Engineer: The target is proteinase inhibitor I25 cystatin from Cellulomonadaceae: MHLTAQVRHAADVDRVAALLADERFVAEKVGSTGALQQQVDVVGTSDEAFTVTTRRQMPTTAVPPQFRSLLGSTLEVRQVEAWEPPAPGERRGTVVVEITGAPVRLTGTMRLVQEDDGTTTQEYDGELKASVPLFAAAVEQATAGAIREAIRVEEQTAAAWLRR

The starting nanobody, numbered sequentially along its chain, is: QVQLQESGGGLVQPGGSLRLSCAASGSISSMIIAGWYRQDPGKGRELVALIFSSGRTNYAGSVKGRFTISRDNAKNTVYLEMSSLKPEDTAVYYCNALYLGPDFRFGEFWGQGTQVTVSS

Folding the sequences together gives this model.
């Protein structure tokens, strides 16, 4: 399943990148998605290349009922964001999300684009795959909904941080 | 399970050249990011160079223009070509990589390190 999303931030590209590389911001946005437990690791700095790795335990209560009986009480979500060094007016990155137990994977690209008005557009463009032969499309669609909700949580968390 | 093996370290005179190799073994679908770090005794690991799946690279300022990172995807191997070596480049060099496995899993791996000594 192809997946795209975008978010607008009221800050320039460098300030947004600094936020994305901030361990405290990452921990808050992960917690705001309803994670029961989490681990966050940030390597590098926003003025160079940086990598954000997260692991979270998510309750299955938000999973559609038709799939919940196939899963345990929790799912493990592992994610990496690998951000390239700054370029004029942009940043590029790679994202991988792995959902253990409901074998689903997102692989894709991320982009920060500096807008003329001083804001930044954050873009996601990826491929979502499930390895469940008969129900792959339905599982992919349900997972895409959860991913878009997590992106909205990131947008809200970022807006609060950028006003500080 | 992926394992990383470094090779190519050794003793070299100032101004000399070395080529480090980092070979990955095990079940790998693709590389997300790979790189080289170095460490002096009693200090933390310092980033030297990175290569992304896009082919884009990043270098520490102290090595820019002297070192080149590259990869051979067919061999699952990452290289560091080091030229114009200085005594300050003396360190243990570690390979680090984030690989995507065939089982919808990814992992970060470190090699054991290879010594580079630049001394007359």
């Amino acid at each position: 399943m192809h997946l795209t999303a975008q978010v607008r931030h009221a800050a320039d590209v460098d300030r947004v990148a600094a936020l994305l590389a901030d361990e405290r911001f990452v921990a808050e946005k992960v917690g705001s998605t309803g994670a029961l437990q989490q681990q966050v690791d940030v390597v590098g700095t926003s003025d160079e290349a940086f990598t954000v790795t997260t692991r979270r335990q998510m309750p299955t209560t938000a999973v559609p009922p038709q799939f919940r009986s196939l899963l345990g009480s929790t799912l493990e979500v592992r994610q990496v964001e690998a951000w390239e060094p700054p370029a004029p007016g942009e940043r590029r990155g790679t994202v991988v999300v792995e959902i253990t137990g409901a074998p689903v994977r997102l692989t894709g690209t991320m982009r920060l684009v500096q807008e003329d008005d001083g804001t930044t557009t954050q873009e996601y463009d990826g491929e979502l795959k499930a390895s469940v032969p008969l129900f792959a499309a339905a599982v992919e669609q349900a997972t895409a909904g959860a991913i878009r909700e997590a992106i909205r949580v990131e947008e809200q968390t970022a807006a609060a941080w950028l006003r500080r | 399970q992926v394992q990383l093996q470094e090779s190519g370290g050794g003793l070299v005179q100032p101004g000399g050249s070395l080529r480090l190799s980092c070979a990955a073994s095990g079940s790998i679908s693709s590389m997300i990011i790979a790189g080289w770090y170095r460490q002096d005794p009693g200090k933390g690991r310092e980033l030297v160079a990175l290569i992304f799946s896009s082919g884009r690279t990043n270098y520490a300022g102290s090595v820019k223009g002297r070192f080149t990172i590259s990869r051979d995807n067919a061999k699952n191997t990452v290289y560091l070509e080091m030229s114009s070596l200085k005594p300050e480049d003396t360190a243990v060099y570690y390979c680090n990589a984030l690989y995507l496995g065939p089982d919808f899993r990814f992992g970060e791996f470190w090699g054991q390190g290879t010594q580079v000594t630049v001394s007359s």

Analyst: All structures and effects here are computed, by comparing predicted interfaces, rather than measured.

Engineer: What does S30D do? The binder's Ser30, in CDR1, has no steady contact with the target.

Analyst: Predicted binding is weaker, and the model finds no reliable pose. No lost contact explains this, though an added negative charge may be unwelcome on an acidic target.

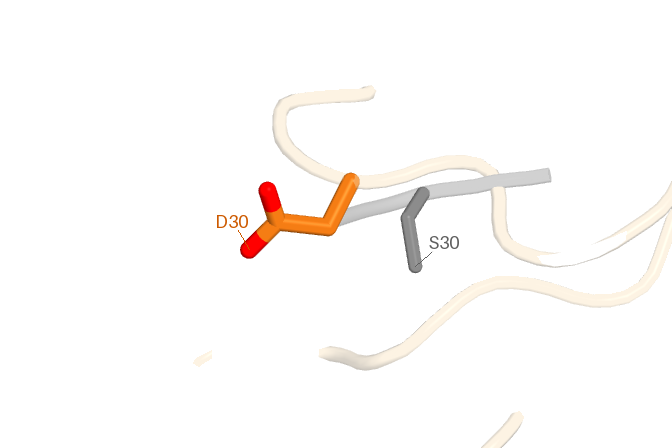
S30D with no target residue near enough to draw; close-ups show the old side chain in gray, the new in orange and target residues in blue. Dashes in these pictures mark polar contacts in a single prediction; the text follows the consensus of the predictions, so the two can differ.

Engineer: How about F52N in CDR2? Phe52 lies against the target's Ala49, Ala82, Trp83 and Glu84.

Analyst: The modelled interaction gets much weaker, with no dependable placement of the binder. A small, polar amide probably cannot cover the surface that the flat, hydrophobic ring does.

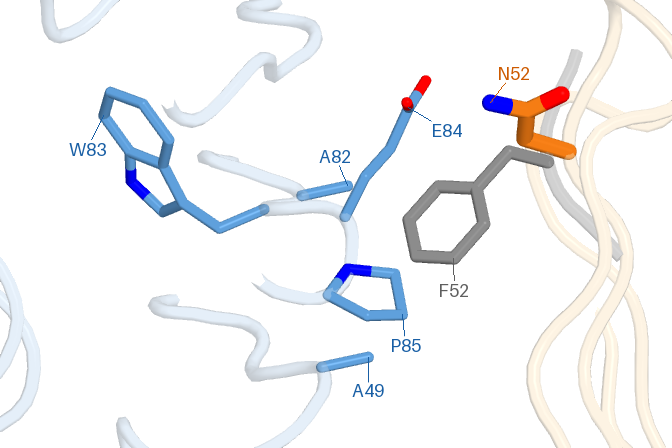
F52N overlaid on the earlier pose, with target Ala49, Ala82, Trp83, Glu84 and Pro85.

Engineer: In CDR3, Leu100 rests on the target's Arg105 and Thr107. What happens with L100N?

Analyst: That design is predicted to bind worse, and its pose is uncertain. Asparagine is close to leucine in size, so the likely loss is nonpolar contact with the carbon-rich parts of those target side chains.

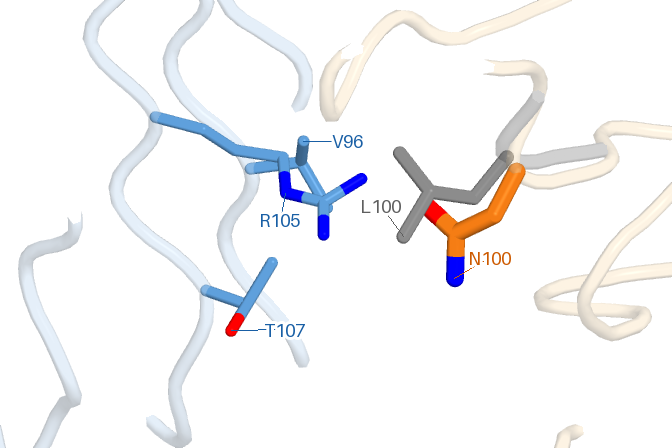
L100N overlaid on the earlier pose, with target Val96, Arg105 and Thr107.

Engineer: And N58G? Asn58, in CDR2, sits against the target's Ala49 and Pro85.

Analyst: Predicted affinity falls, and no clear binding arrangement emerges. Glycine has no side chain to meet those residues, and it may also loosen the binder's backbone.

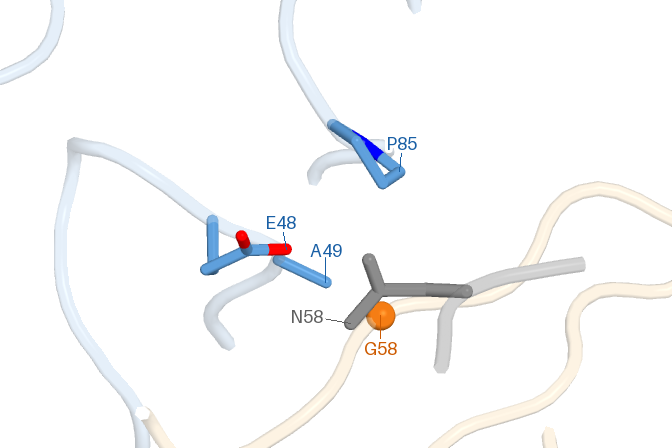
N58G with target Glu48, Ala49 and Pro85.

Engineer: Ile33 in CDR1 only grazes the target's Thr51. What comes of I33L?

Analyst: It is predicted to be tolerated, with little difference either way, so Ile33 stays. Leucine brushes the target's Thr51 and Ala82. With contact this light, two similar hydrophobic side chains seem interchangeable.

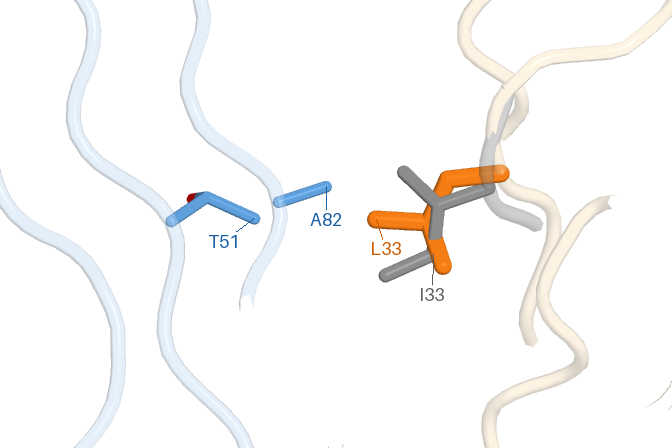
I33L with target Thr51 and Ala82.

Engineer: What about F52T, replacing the CDR2 ring that covers the target's Ala49, Ala82, Trp83 and Glu84?

Analyst: The change is predicted to be damaging and leaves the pose unresolved. Threonine offers a methyl group but, like asparagine, is probably too short to span this patch.

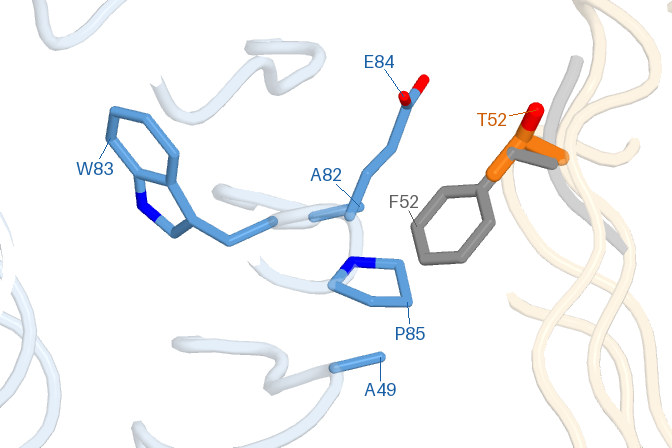
F52T overlaid on the earlier pose, with target Ala49, Ala82, Trp83, Glu84 and Pro85.

Engineer: Pro102 in CDR3 makes no lasting contact with the target. How does P102S fare?

Analyst: Predicted binding is stronger, making this the best design so far. Ser102 makes no lasting contact either, so the interface offers no direct explanation. Removing proline's backbone constraint may let the loop settle more comfortably.

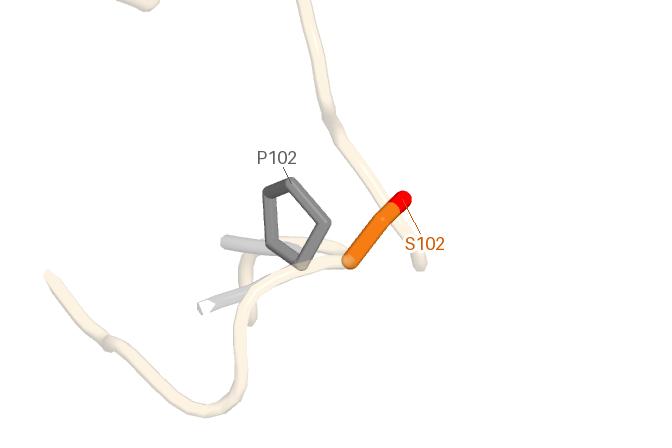
P102S, with no target residue near enough to draw.

Engineer: With Ser102 carried forward, what does F106Q do? Phe106 in CDR3 contacts the target's Arg78, Gln79, Val80, Val96 and Glu98, and its backbone hydrogen-bonds to Arg78.

Analyst: Predicted affinity falls sharply, and the model cannot place the binder with confidence. Glutamine could still make a backbone hydrogen bond, so the likelier loss is the ring's broad contact with the target's strands, including the hydrophobic valines.

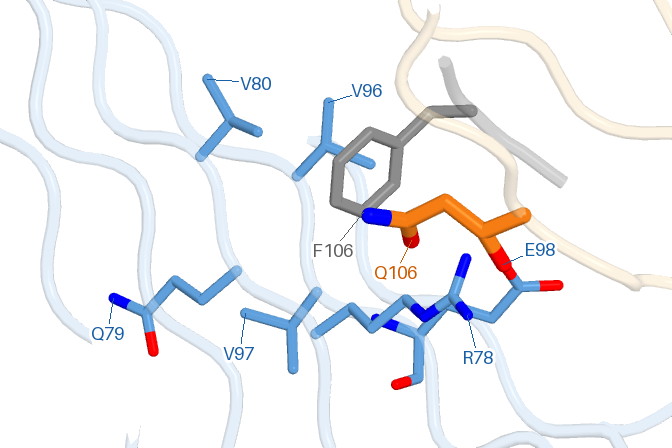
F106Q with target Arg78, Gln79, Val80, Val96, Val97 and Glu98.

Engineer: Leu98, also in CDR3, leans on the target's Val80. What about L98W?

Analyst: The modelled interaction gets stronger, and Trp98 joins Ser102 in the best design so far. It keeps the target's Val80 and reaches Thr53, suggesting that the larger ring uses spare room over the strands. Elsewhere, the binder's Phe52 and Arg56 gain contact with the target's Pro85, while the backbone of binder Gly101 loses its hydrogen bond to target Arg105.

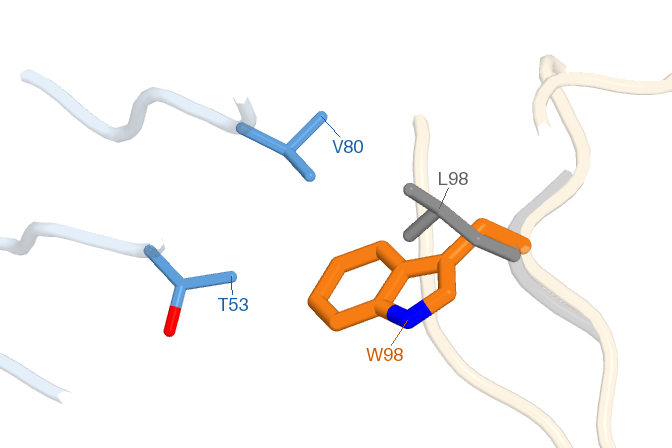
L98W with target Thr53 and Val80.

Engineer: On that design, Leu100 in CDR3 rests on the target's Arg105. What does L100W give?

Analyst: Predicted binding is weaker, so Leu100 stays. Trp100 touches the target's Val96, Glu98 and Arg105 and hydrogen-bonds to Thr107, and the binder's Phe104 and Phe106 gain contacts too. However, binder Ile33 loses target Ala82, binder Phe52 loses target Pro85, and binder Arg56 loses its hydrogen bond to that proline's backbone. The bulky ring may shift the binder, gaining locally at the expense of CDR1 and CDR2.

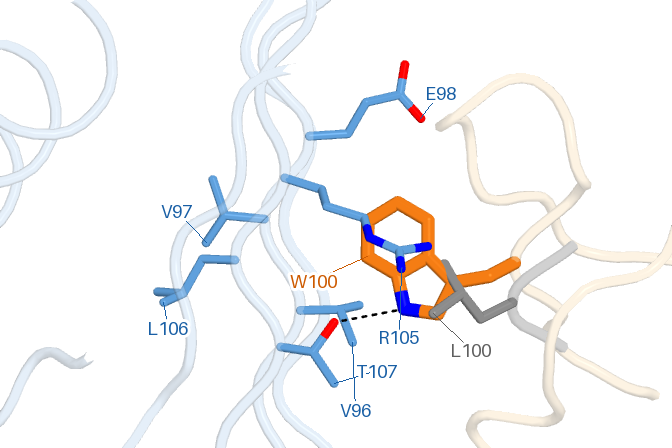
L100W with target Val96, Val97, Glu98, Arg105, Leu106 and Thr107.

Engineer: What does F52T do with Trp98 and Ser102 present? Phe52 now covers the target's Pro85 as well as Ala49, Ala82, Trp83 and Glu84.

Analyst: This design is predicted to bind much worse, without a trustworthy pose. The CDR3 changes do not appear to make up for the missing ring in CDR2.

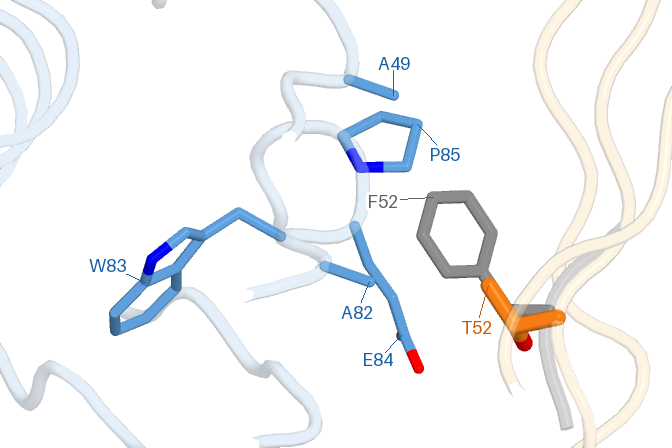
F52T overlaid on the earlier pose, with target Ala49, Ala82, Trp83, Glu84 and Pro85.

Engineer: And F104Q? Phe104 in CDR3 currently lies against the target's Arg105.

Analyst: It is predicted to be very damaging, and the binding mode becomes uncertain. An aromatic ring can lie along arginine's carbon chain or stack on its charged end, which glutamine would do poorly. The ring may also help shape the loop.

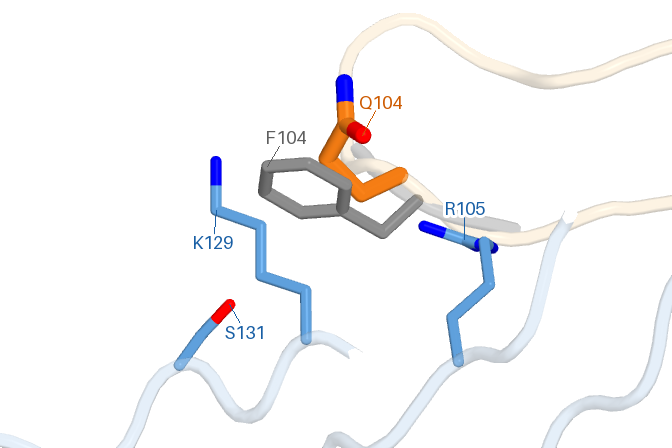
F104Q with target Arg105, Lys129 and Ser131.

Engineer: Arg56 in CDR2 touches the target's Glu84 and Pro85, forms a salt bridge with Glu84, and hydrogen-bonds to the backbone of Pro85 and Pro86. How does R56W do?

Analyst: Predicted binding is far weaker, with no convincing pose. Tryptophan has no charge to pair with the glutamate and only a single rigid hydrogen-bond donor. This target loop probably suits arginine's flexible reach and multiple donors.

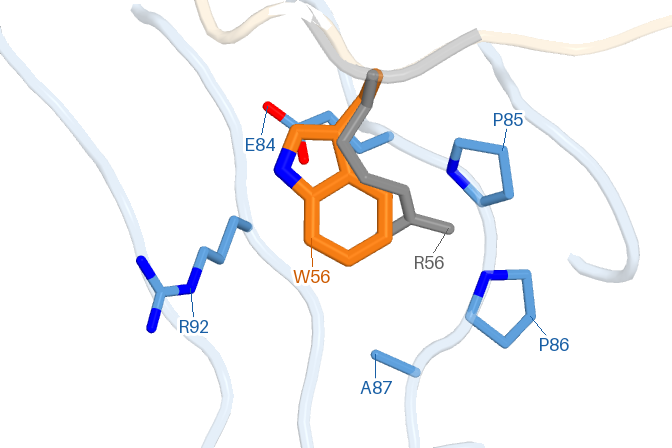
R56W overlaid on the earlier pose, with target Glu84, Pro85, Pro86, Ala87 and Arg92.

Engineer: What about F106H? Phe106 in CDR3 still spans the target's Arg78, Gln79, Val80, Val96 and Glu98, with its backbone bonded to Arg78.

Analyst: Predicted affinity drops steeply, and the binder has no settled position. Histidine is aromatic, but smaller and more polar. Together with the glutamine result, this suggests the site needs a large hydrophobic face.

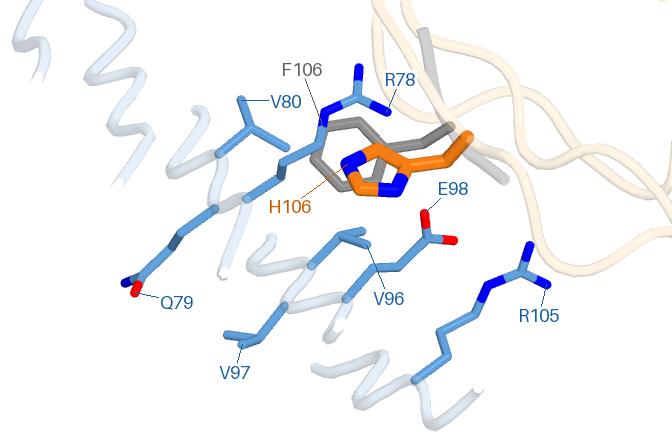
F106H with target Arg78, Gln79, Val80, Val96, Val97, Glu98 and Arg105.

Engineer: Leu50 in CDR2 makes only glancing contact with the target's Ala49. What happens with L50W?

Analyst: The change is predicted to be highly advantageous, and the best design so far now has Trp50, Trp98 and Ser102. Trp50 lies against the target's Val43, Ala49, Phe50 and Thr51, apparently covering a largely nonpolar patch that leucine hardly reaches. The binder's Asn58 also gains a hydrogen bond to the backbone of target Ala49, and framework Lys64 forms a salt bridge with target Glu48. Binder Phe52 gives up its contact with target Pro85.

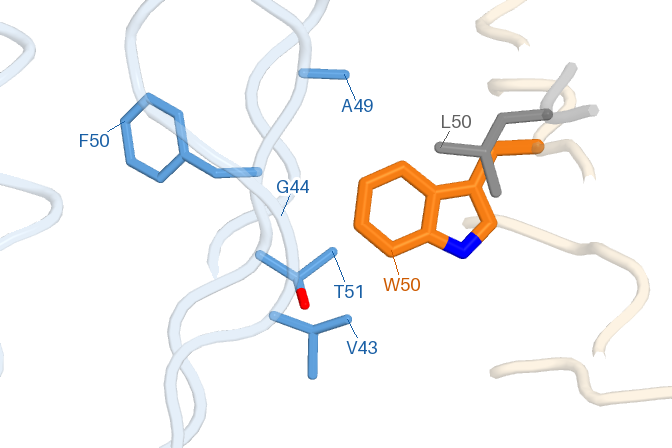
L50W with target Val43, Gly44, Ala49, Phe50 and Thr51.

Engineer: Tyr59 in CDR2 just brushes the target's Glu48. What does Y59F do?

Analyst: Predicted binding is about the same, so Tyr59 is kept. Phenylalanine brushes that glutamate just as lightly, which suggests the hydroxyl contributes little.

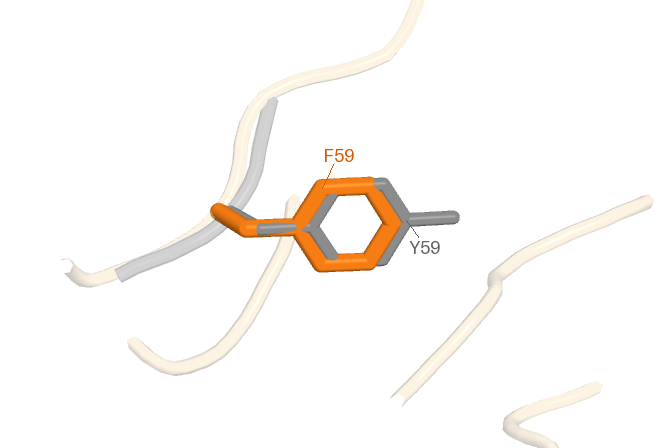
Y59F, with no target residue near enough to draw.

Engineer: And W50Y, where Trp50 in CDR2 covers the target's Val43, Ala49, Phe50 and Thr51?

Analyst: The modelled interaction gets far weaker, with no reliable pose, and Trp50 stays. Size alone is an incomplete explanation, since the smaller leucine supports a pose. Tyrosine may both cover less than tryptophan and push a polar hydroxyl into a nonpolar spot.

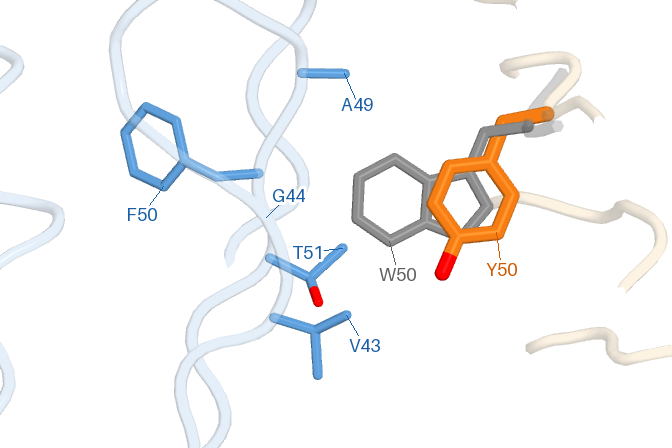
W50Y with target Val43, Gly44, Ala49, Phe50 and Thr51.

Engineer: Trp98 in CDR3 rests on the target's Thr53 and Val80. How does W98Y compare?

Analyst: Predicted affinity is essentially unchanged, so Trp98 remains. Tyr98 keeps the contact with target Val80 and hydrogen-bonds to Thr53, while the binder's Phe104 picks up target Ala130. Either ring seems able to bridge the valine and threonine, with tyrosine's hydroxyl finding a partner here.

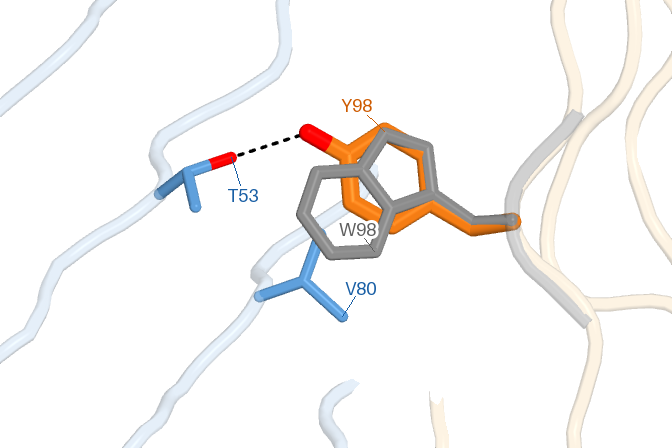
W98Y with target Thr53 and Val80.

Engineer: Which design comes out best overall?

Analyst: The one with L50W+L98W+P102S, which is predicted to bind far better than the start and has a confidently modelled interface: QVQLQESGGGLVQPGGSLRLSCAASGSISSMIIAGWYRQDPGKGRELVAWIFSSGRTNYAGSVKGRFTISRDNAKNTVYLEMSSLKPEDTAVYYCNAWYLGSDFRFGEFWGQGTQVTVSS

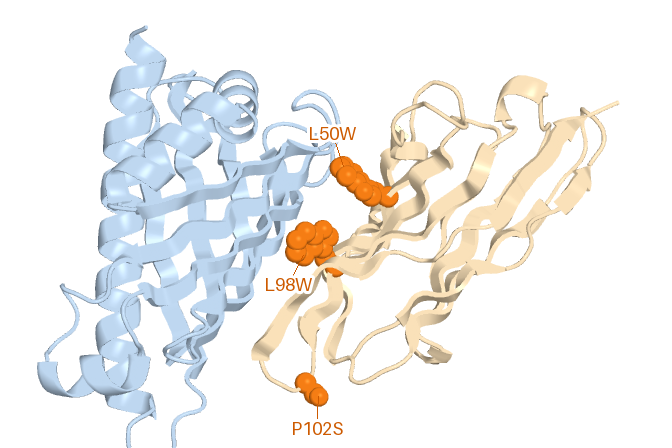
The final complex, with the target in pale blue, the binder in pale orange and side chains that differ from the start as orange spheres.

Engineer: So what does this target want from a binder?

Analyst: The predictions favor large hydrophobic rings over its strands and neighboring loops. In CDR2, that means the binder's Trp50 on the target's Val43, Ala49, Phe50 and Thr51, and its Phe52 on target Ala49 and Ala82 through Glu84. In CDR3, they favor Phe106 over the target's Val80 and Val96, Phe104 against target Arg105, and tryptophan or tyrosine at 98 to reach target Thr53. Binder position 100 does best with the medium-sized, nonpolar leucine, and 102 prefers serine to proline, perhaps for loop shape.

Polar contacts complete the modelled interface: binder Arg56 pairs with target Glu84, binder Asn58 bonds to the backbone of target Ala49, and binder Lys64 pairs with target Glu48, though that last pair is not tested on its own. Binder positions 33 and 59 accept conservative changes.

The predictions argue against smaller polar replacements for the binder's Phe52, Phe104 and Phe106, and against aspartate at 30, tyrosine at 50, glycine at 58 and asparagine at 100. Extra bulk is favored only where it appears to cover unused surface, so avoid tryptophan at 100, where contacts are lost elsewhere, and at 56, where it removes a charge pair.